The target was the single-stranded DNA-binding protein of Gammaproteobacteria, which coats exposed DNA strands during replication and repair. The site lay mostly on its β-strands, where hydrophobic side chains sat among charged ones.

Target sequence: MSRGMNEVRIVGNVGNDPEIKTLDGGQKLVNFSVATSDSWLDKETNERKEVTEWHRITLFGKSAEIAEKYVKKGTLVLIEGQLKTRKYNDNGTERYALGISVPPQGFQILSGGRKAEQSEPPQQS

Starting nanobody (VHH) sequence: QVQLVESGGGLVQAGGSLRLSCAVSGRTFSIDVLGWFRQAPGKEREFVAGIISFSGSSYVADSAKGRFTISRDNAKNSVYLQMDSLKPEDTALYYCAAGFDPYALLTEEALDYDYWGQGTQVTVSS

Predicted complex (target, then binder):
């Protein structure tokens, strides 16, 4: 049993159509990004401000199969998974990005078609 | 700490078969993916096959698809690579690797695996 707890819960809109890999035997791995946003009124400027966070989601098993069929850019989803530090090589420099690995029970589609209004997520994860 | 010990390498004629074994010990409860990589002289490590430890879902690299099979025995904390129809280009040092994120099977990148064995040599003569 692991020591401690590693749980992440996100509700947000999918930012890109899923990247899909088919494993031997037909099972899927699915990767996509999810946007969450906060907004507020800035008292100093009297303007509406908004901050968007992009979350990189990897699905496995049955939830990945469902996502392949039904998830598109804009889909509203509930994600319950584990935070992971992932490495990548950026022109000879090792860099790190956060991702969320989602077990089969940690994924739900909440509605089919909400477009994200923010910029595309970072390229590497 | 996770420890990985490979065995089963050796010299074999082209067309032959070998079965590699990897014994996994230590803090194994959080391992999500196990894989095999190989490194030929003068080349970088390349992905050969991987398996998600909790589901048994697996993937064999295109260069070995149809010839190699990855399997696991969770009771023995072991993973196996069955290599059939071996070719001289399969000659390499074969490494077992473990990671904590099934994402590693999507990327096929050595960088996404956290623990490595010392390797077992496979030599295929023509």
């Amino acid at each position: 049993m692991s020591r401690g707890m590693n749980e992440v819960r996100i509700v947000g809109n999918v930012g890109n159509d899923p990247e899909i890999k088919t494993l031997d035997g037909g099972q899927k791995l699915v990767n996509f990004s999810v946007a969450t946003s906060d907004s507020w009124l800035d008292k100093e400027t009297n303007e509406r401000k908004e901050v968007t966070e992009w979350h990189r989601i990897t699905l496995f098993g049955k939830s990945a199969e469902i996502a392949e069929k039904y998830v598109k850019k804009g889909t509203l989803v509930l994600i319950e998974g584990q935070l992971k530090t992932r490495k990548y090589n950026d022109n000879g420099t090792e860099r790190y990005a956060l991702g969320i690995s989602v077990p089969p029970q940690g994924f739900q589609i909440l509605s089919g078609g909400r477009k994200a209004e923010q910029s595309e997520p970072p390229q590497q994860s | 700490q996770v420890q990985l010990v490979e065995s089963g390498g050796g010299l074999v004629q082209a067309g032959g078969s070998l079965r590699l074994s990897c014994a996994v010990s230590g803090r194994t409860f959080s391992i999500d993916v196990l894989g095999w990589f190989r490194q030929a002289p003068g080349k970088e490590r390349e992905f050969v096959a991987g398996i998600i430890s909790f589901s048994g879902s697996s993937y064999v690299a295109d260069s070995a698809k149809g010839r190699f099979t990855i399997s696991r025995d969770n009771a023995k904390n072991s993973v196996y690579l069955q290599m059939d129809s071996l070719k001289p280009e399969d000659t390499a040092l074969y490494y077992c690797a473990a990671g904590f994120d099934p994402y590693a099977l999507l990327t096929e990148e050595a960088l996404d695996y956290d623990y490595w064995g010392q390797g077992t040599q496979v030599t295929v003569s023509s």

Residues were numbered sequentially along each chain, not by an antibody scheme, and all mutations were in the nanobody. Every structure and binding outcome was a computational prediction, and none was measured. Each candidate was built on and compared with the reference, the best design up to that point.

The first candidate carried Asp32His in CDR1, where the aspartate formed a salt bridge with target Lys84. Predicted affinity fell sharply, and the starting design remained the reference. His32 made no stable target contact, probably because a mostly neutral ring could not replace a carboxylate opposite the lysine.

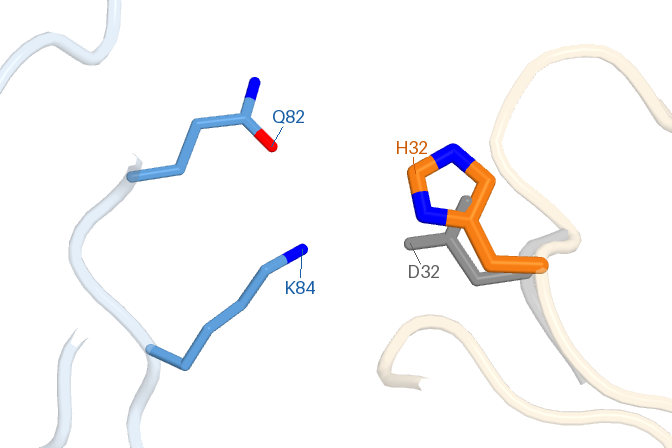
Asp32His, with the old side chain in gray, the new one in orange, and target Gln82 and Lys84 in blue. Here and below, any dashes link polar atoms that lie close in one sampled model; only those that persist from model to model count as bonds in the text.

Ser57Met and Tyr59Leu in CDR2 were combined with Leu105Gly in CDR3. Ser57 had rested against target Gln27 and Tyr59 against target Lys21 and Leu23, while Leu105 touched target Leu23 and Leu29 and made a backbone hydrogen bond to Lys21. This candidate was a much poorer predicted binder and could not be placed reliably on the target. Lost hydrophobic packing was a plausible cause, though no single mutation could be blamed.

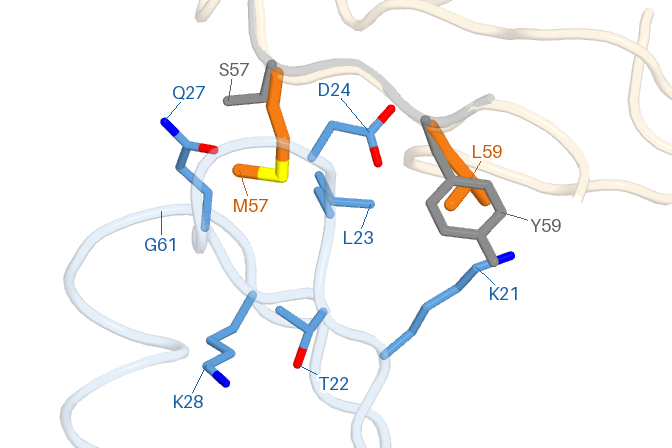
Ser57Met and Tyr59Leu, overlaid on the reference pose near target Lys21, Leu23 and Gln27.

Asp114Ala altered a CDR3 residue that had no persistent target contact. The mutation was predicted to improve binding and entered the reference. Ala114 lay against target Lys87 and Tyr88, and the pose shifted. Binder Ile52 reached target Leu29, and Ser55 and Ser57 reached target Phe60, while binder Asp101 and Pro102 lost some contacts. A small nonpolar side chain may have settled against this strand more easily than a solvated carboxylate.

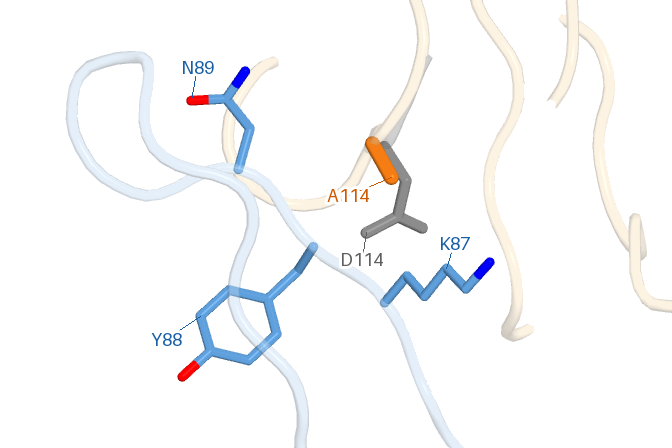
Asp114Ala beside target Lys87, Tyr88 and Asn89, with the earlier binder overlaid on the new pose.

Leu105Phe and Glu108Asp changed the CDR3 leucine lying on target Leu23 and Leu29 and the glutamate salt-bridged to target Lys21. Predicted binding was far weaker, and no dependable pose emerged. The ring may have been too bulky or the aspartate too short, but the two effects were not separated.

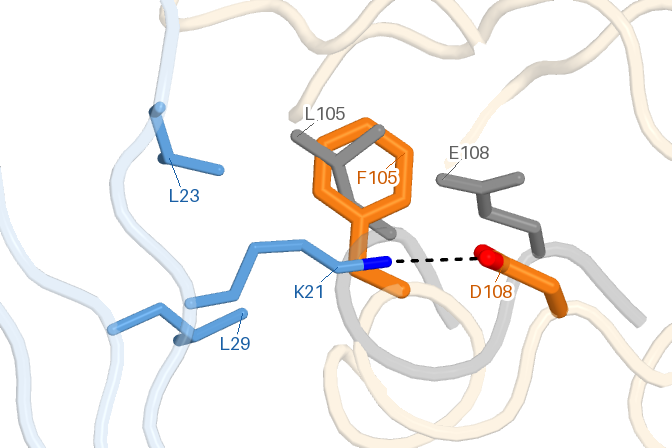
Leu105Phe and Glu108Asp with target Lys21, Leu23 and Leu29.

Tyr115Phe removed the hydroxyl from a CDR3 tyrosine that hydrogen-bonded to target Lys87 and Glu94. Predicted affinity fell. Phe115 touched target Lys87 but made neither bond, and other binder contacts with target Leu29, Tyr88 and Asn89 disappeared. The hydroxyl probably helped to hold this end of the loop in place.

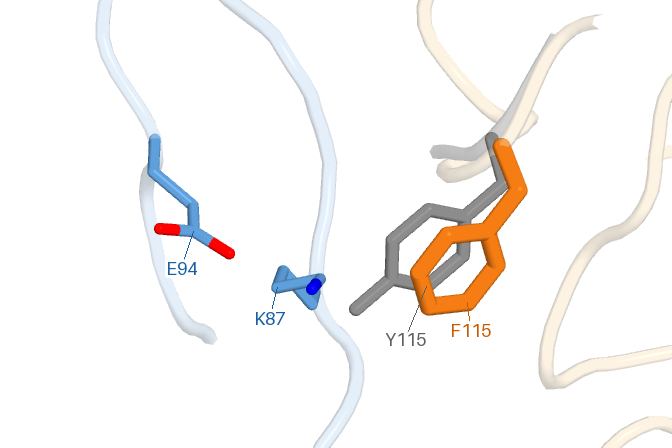
Tyr115Phe with target Lys87 and Glu94.

Leu111Glu replaced a CDR3 residue that touched target Asp90 and shared a main-chain hydrogen bond with target Asn89. Predicted binding was essentially unchanged, and the reference kept its leucine. Glu111 preserved the main-chain bond, which needs no particular side chain, although binder Tyr115 lost its bond to target Lys87.

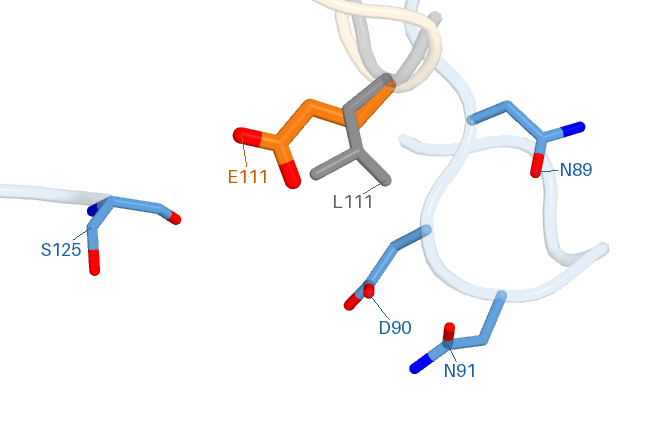
Leu111Glu with target Asn89, Asp90, Asn91 and Ser125.

The next candidate combined Ser57Ala, Ser58Thr and Pro102Leu. In CDR2, Ser57 touched target Gln27 and Phe60, and Ser58 paired its backbone with that of target Asp24. In CDR3, Pro102 only grazed target Leu29 and Thr58. Predicted affinity rose, and all three mutations were carried forward. Ala57 stayed on target Phe60, binder Thr58 added a second hydrogen bond to target Asp24, and Leu102 packed against the residues that proline had grazed, while binder Ile52 left target Leu29. Either the added bond or the fuller packing could have explained the gain.

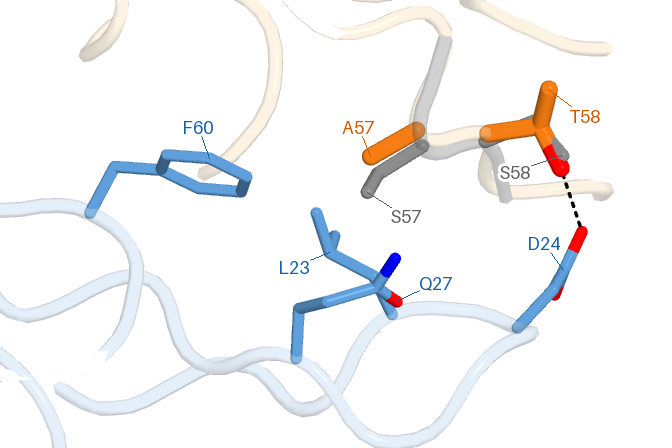
Ser57Ala and Ser58Thr with target Leu23, Asp24, Gln27 and Phe60.

Leu105Asn and Leu106Met changed adjacent CDR3 leucines whose backbones both bonded to target Lys21. The first lay on target Leu23 and Leu29, the second on target Glu19, Leu29 and Val30. By the model, this candidate was much less likely to bind, and its placement was uncertain. A polar amide facing two target leucines was a likely liability, although the methionine could also have contributed.

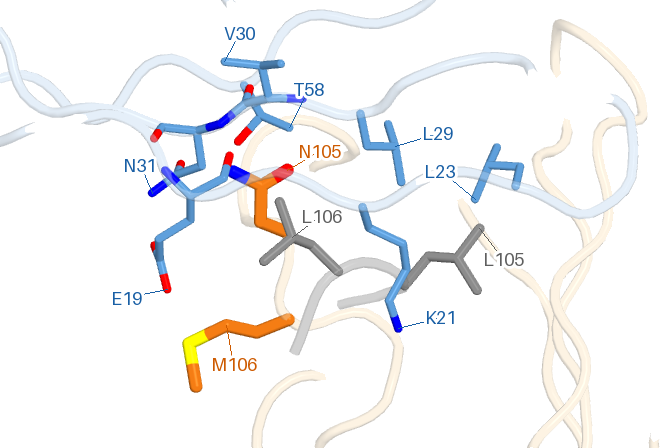
Leu105Asn and Leu106Met, overlaid on the reference pose near target Glu19, Lys21, Leu23 and Leu29.

Ala57Met and Leu106Gln replaced the alanine on target Phe60 and the leucine on target Glu19, Leu29 and Val30. Together they were predicted to impair binding. Met57 lay against target Leu23 and Gln27 instead, and Gln106 bonded to the backbone of target Glu19 but lacked the bond to Lys21. Binder Ile52 and Ser55 left target Phe60 as Leu102 reached it, and binder Phe100 lost a backbone bond to target Lys84. Added bulk at 57 or polarity at 106 may have unsettled the packing.

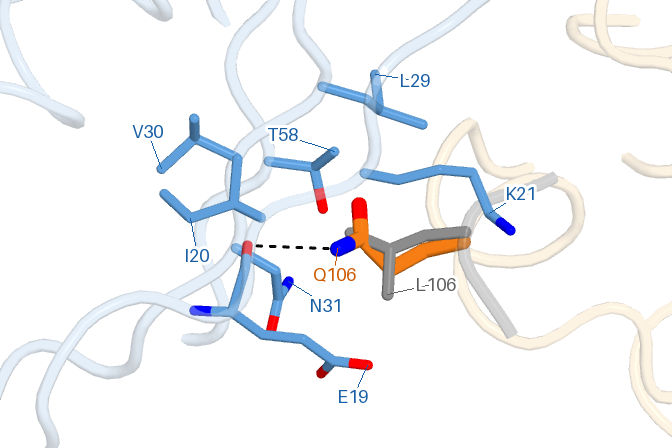
Leu106Gln with target Glu19, Lys21, Leu29 and Val30.

Leu106Trp then changed the same leucine alone. The result was a poorer predicted binder. Trp106 kept the backbone bond to target Lys21 and touched target Glu19, Lys21, Leu29 and Asn31, but no longer Val30. The contacts did not clearly explain the decline, though the large, flat ring may have fitted less well than a compact aliphatic group.

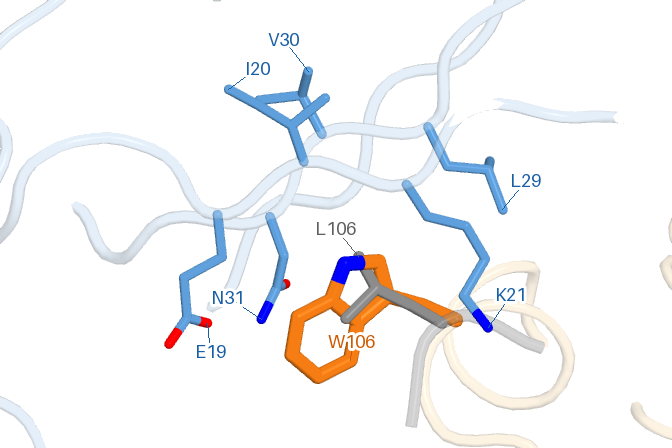
Leu106Trp with target Glu19, Lys21, Leu29, Val30 and Asn31.

Phe54Val, Thr58Lys and Leu106Asn were introduced together. In CDR2, Phe54 had touched target Phe60 and binder Thr58 had bonded twice to target Asp24, while Leu106 lay on target Glu19, Leu29 and Val30. Predicted binding was weaker. Val54 made no lasting contact, Lys58 kept only the main-chain bond, and Asn106 touched only target Leu29. Both binder backbone bonds to target Lys21 were also lost. Each position gave something up, so the cost may have been shared.

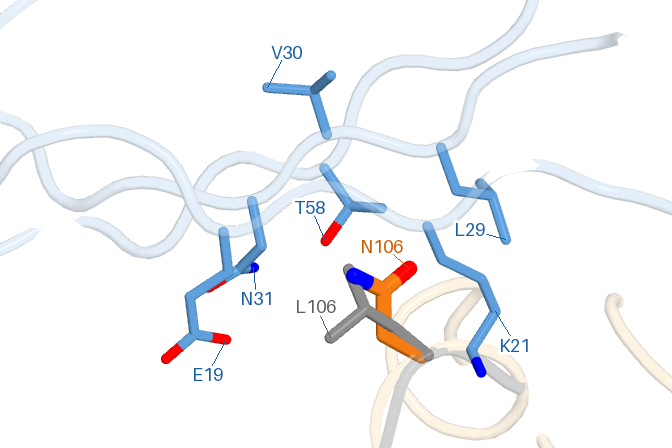
Leu106Asn with target Glu19, Lys21, Leu29 and Val30.

Leu111Glu was tried again in the current reference, where the leucine's only contact was its main-chain bond to target Asn89. Predicted affinity stayed about level, and the mutation was not adopted. Glu111 retained that bond, again suggesting that the side chain mattered little.

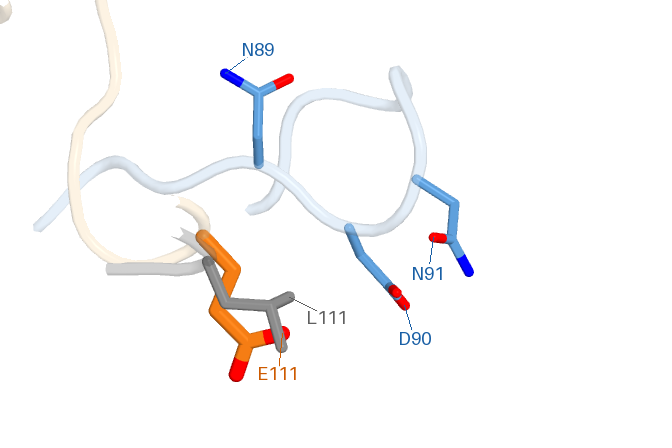
Leu111Glu with target Asn89, Asp90 and Asn91.

Asp101Ser removed a CDR3 carboxylate that lay against target Arg86 and formed a salt bridge with it. By the model, the candidate was about as likely to bind as the reference, which was retained. Ser101 still touched the arginine, but the bridge was gone, as was the backbone bond from binder Phe100 to target Lys84. The charge pair may have gained little more than it cost to desolvate.

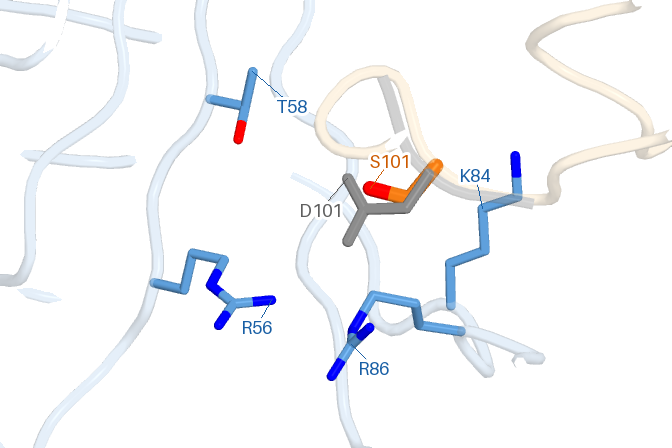
Asp101Ser with target Arg56, Thr58, Lys84 and Arg86.

Leu106Ile and Leu111Tyr replaced the leucine on target Glu19, Leu29 and Val30 and the one bonded to target Asn89. This candidate was a better predicted binder and became the reference. Ile106 kept the backbone bond to target Lys21 and packed only against Leu29. Tyr111 kept its main-chain bond and spread over target Tyr88, Asn89 and Asp90. Binder Asp101 and Tyr103 gained hydrogen bonds to target Tyr88 and Glu19, respectively, and Ile52 returned to target Leu29, while binder Phe100 and Glu108 each lost a contact. The pair may have seated CDR3 more favorably.

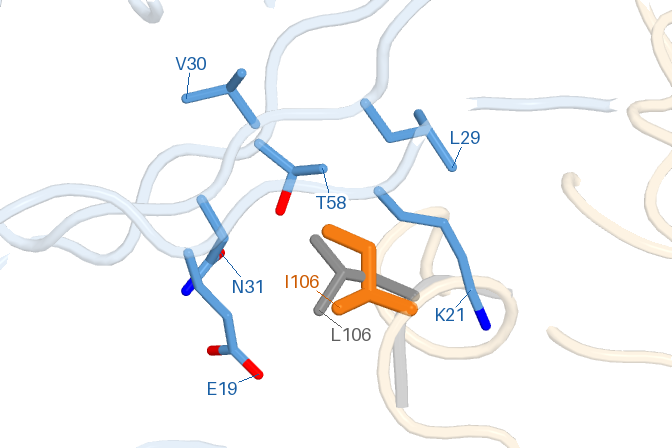
Leu106Ile with target Glu19, Lys21, Leu29 and Val30.

Leu102Ile and Ile106Thr altered two residues that touched target Leu29, the first also contacting target Thr58 and the second bonding to target Lys21. Predicted affinity fell steeply. Ile102 kept the same partners, whereas Thr106 touched target Lys21 and Leu29 without the backbone bond. Hydrogen bonds from binder Ser30, Asp101 and Tyr103 also vanished. Polarity at 106 or altered branching at 102 could have disturbed the loop.

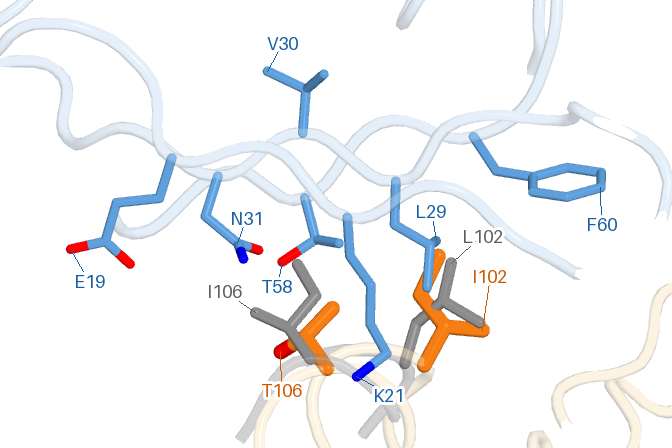
Leu102Ile and Ile106Thr with target Lys21, Leu29, Thr58 and Phe60.

Phe100Leu and Ile106Arg changed the CDR3 residues resting on target Lys87 and Leu29, respectively. They were predicted to impair binding severely. Leu100 stayed on target Lys87 and added a backbone bond to Lys84. Arg106 formed a salt bridge with target Glu19 and a hydrogen bond to Asn31, but lost the backbone bond to Lys21. The contacts recently gained by binder Ile52, Asp101 and Tyr103 disappeared too. The new polar interactions apparently did not make up for those displaced.

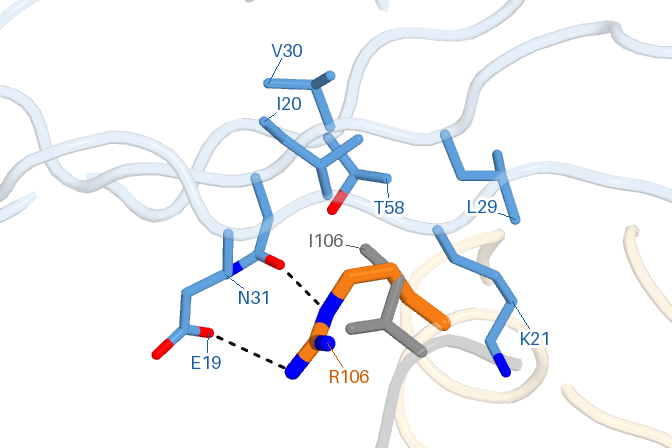
Ile106Arg with target Glu19, Lys21, Leu29 and Asn31.

Tyr111Gly removed the side chain that covered target Tyr88, Asn89 and Asp90. Predicted binding hardly changed, and the tyrosine stayed in the reference. Gly111 only brushed target Tyr88 and Asn89. The ring's contacts therefore seemed dispensable, which pointed indirectly to Ile106 as the source of the earlier joint gain.

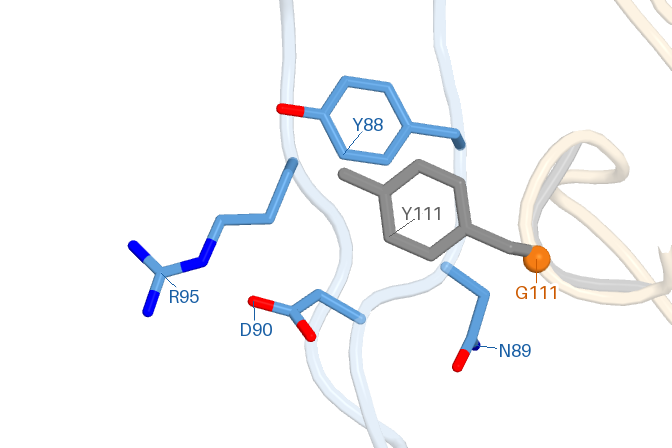
Tyr111Gly with target Tyr88, Asn89, Asp90 and Arg95.

Tyr59Thr and Leu102Gly replaced the tyrosine on target Lys21 and Leu23 and the leucine on target Leu29 and Thr58. Predicted binding was much weaker, and the model found no reliable arrangement for the complex. Removing nonpolar surface from two loops at once was the likely cause, though the share of each mutation was unknown.

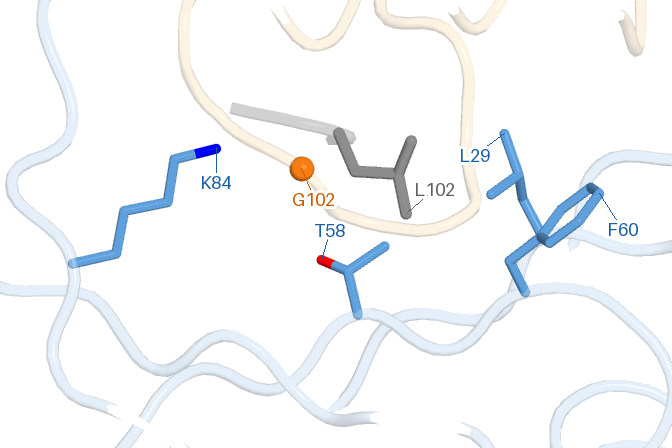
Leu102Gly, overlaid on the reference pose near target Leu29, Thr58, Phe60 and Lys84.

The best design overall carried Ser57Ala, Ser58Thr, Pro102Leu, Leu106Ile, Leu111Tyr and Asp114Ala. It was a far better predicted binder than the starting nanobody, and its interface was modelled with confidence.

Final sequence: QVQLVESGGGLVQAGGSLRLSCAVSGRTFSIDVLGWFRQAPGKEREFVAGIISFSGATYVADSAKGRFTISRDNAKNSVYLQMDSLKPEDTALYYCAAGFDLYALITEEAYDYAYWGQGTQVTVSS

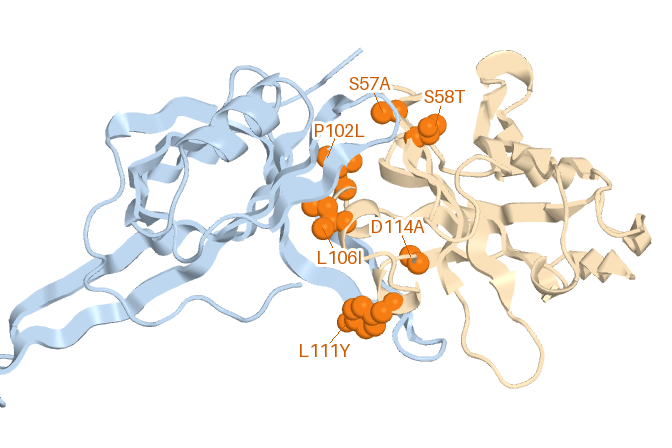
The final complex, with the target in pale blue, the binder in pale orange and the side chains that differ from the start as orange spheres.

Taken together, the predictions favored a binder that covered target Leu23, Leu29, Thr58 and Phe60 with nonpolar side chains. CDR3 supplied leucines at 102 and 105 and isoleucine at 106, and CDR2 added Ile52, Phe54, a small Ala57 and Tyr59. Position 106 did best with a medium-sized, branched aliphatic residue, and every candidate with another kind there was a poorer predicted binder. Most of these preferences came from combined mutations and were therefore less certain individually.

Single mutations gave clearer support for an acidic residue at binder position 32 facing target Lys84, alanine rather than aspartate at 114 against target Lys87 and Tyr88, and tyrosine at 115 within reach of target Glu94. The best design also kept backbone hydrogen bonds and salt bridges to target Lys21 and Asp24. Binder position 111 tolerated very different side chains, and the charge at 101 was dispensable where it was tested. The predictions disfavored removing the carboxylate at 32 or the hydroxyl at 115, shrinking the hydrophobic center, and trading its aliphatic side chains for polar or bulky ones, even when these made new contacts.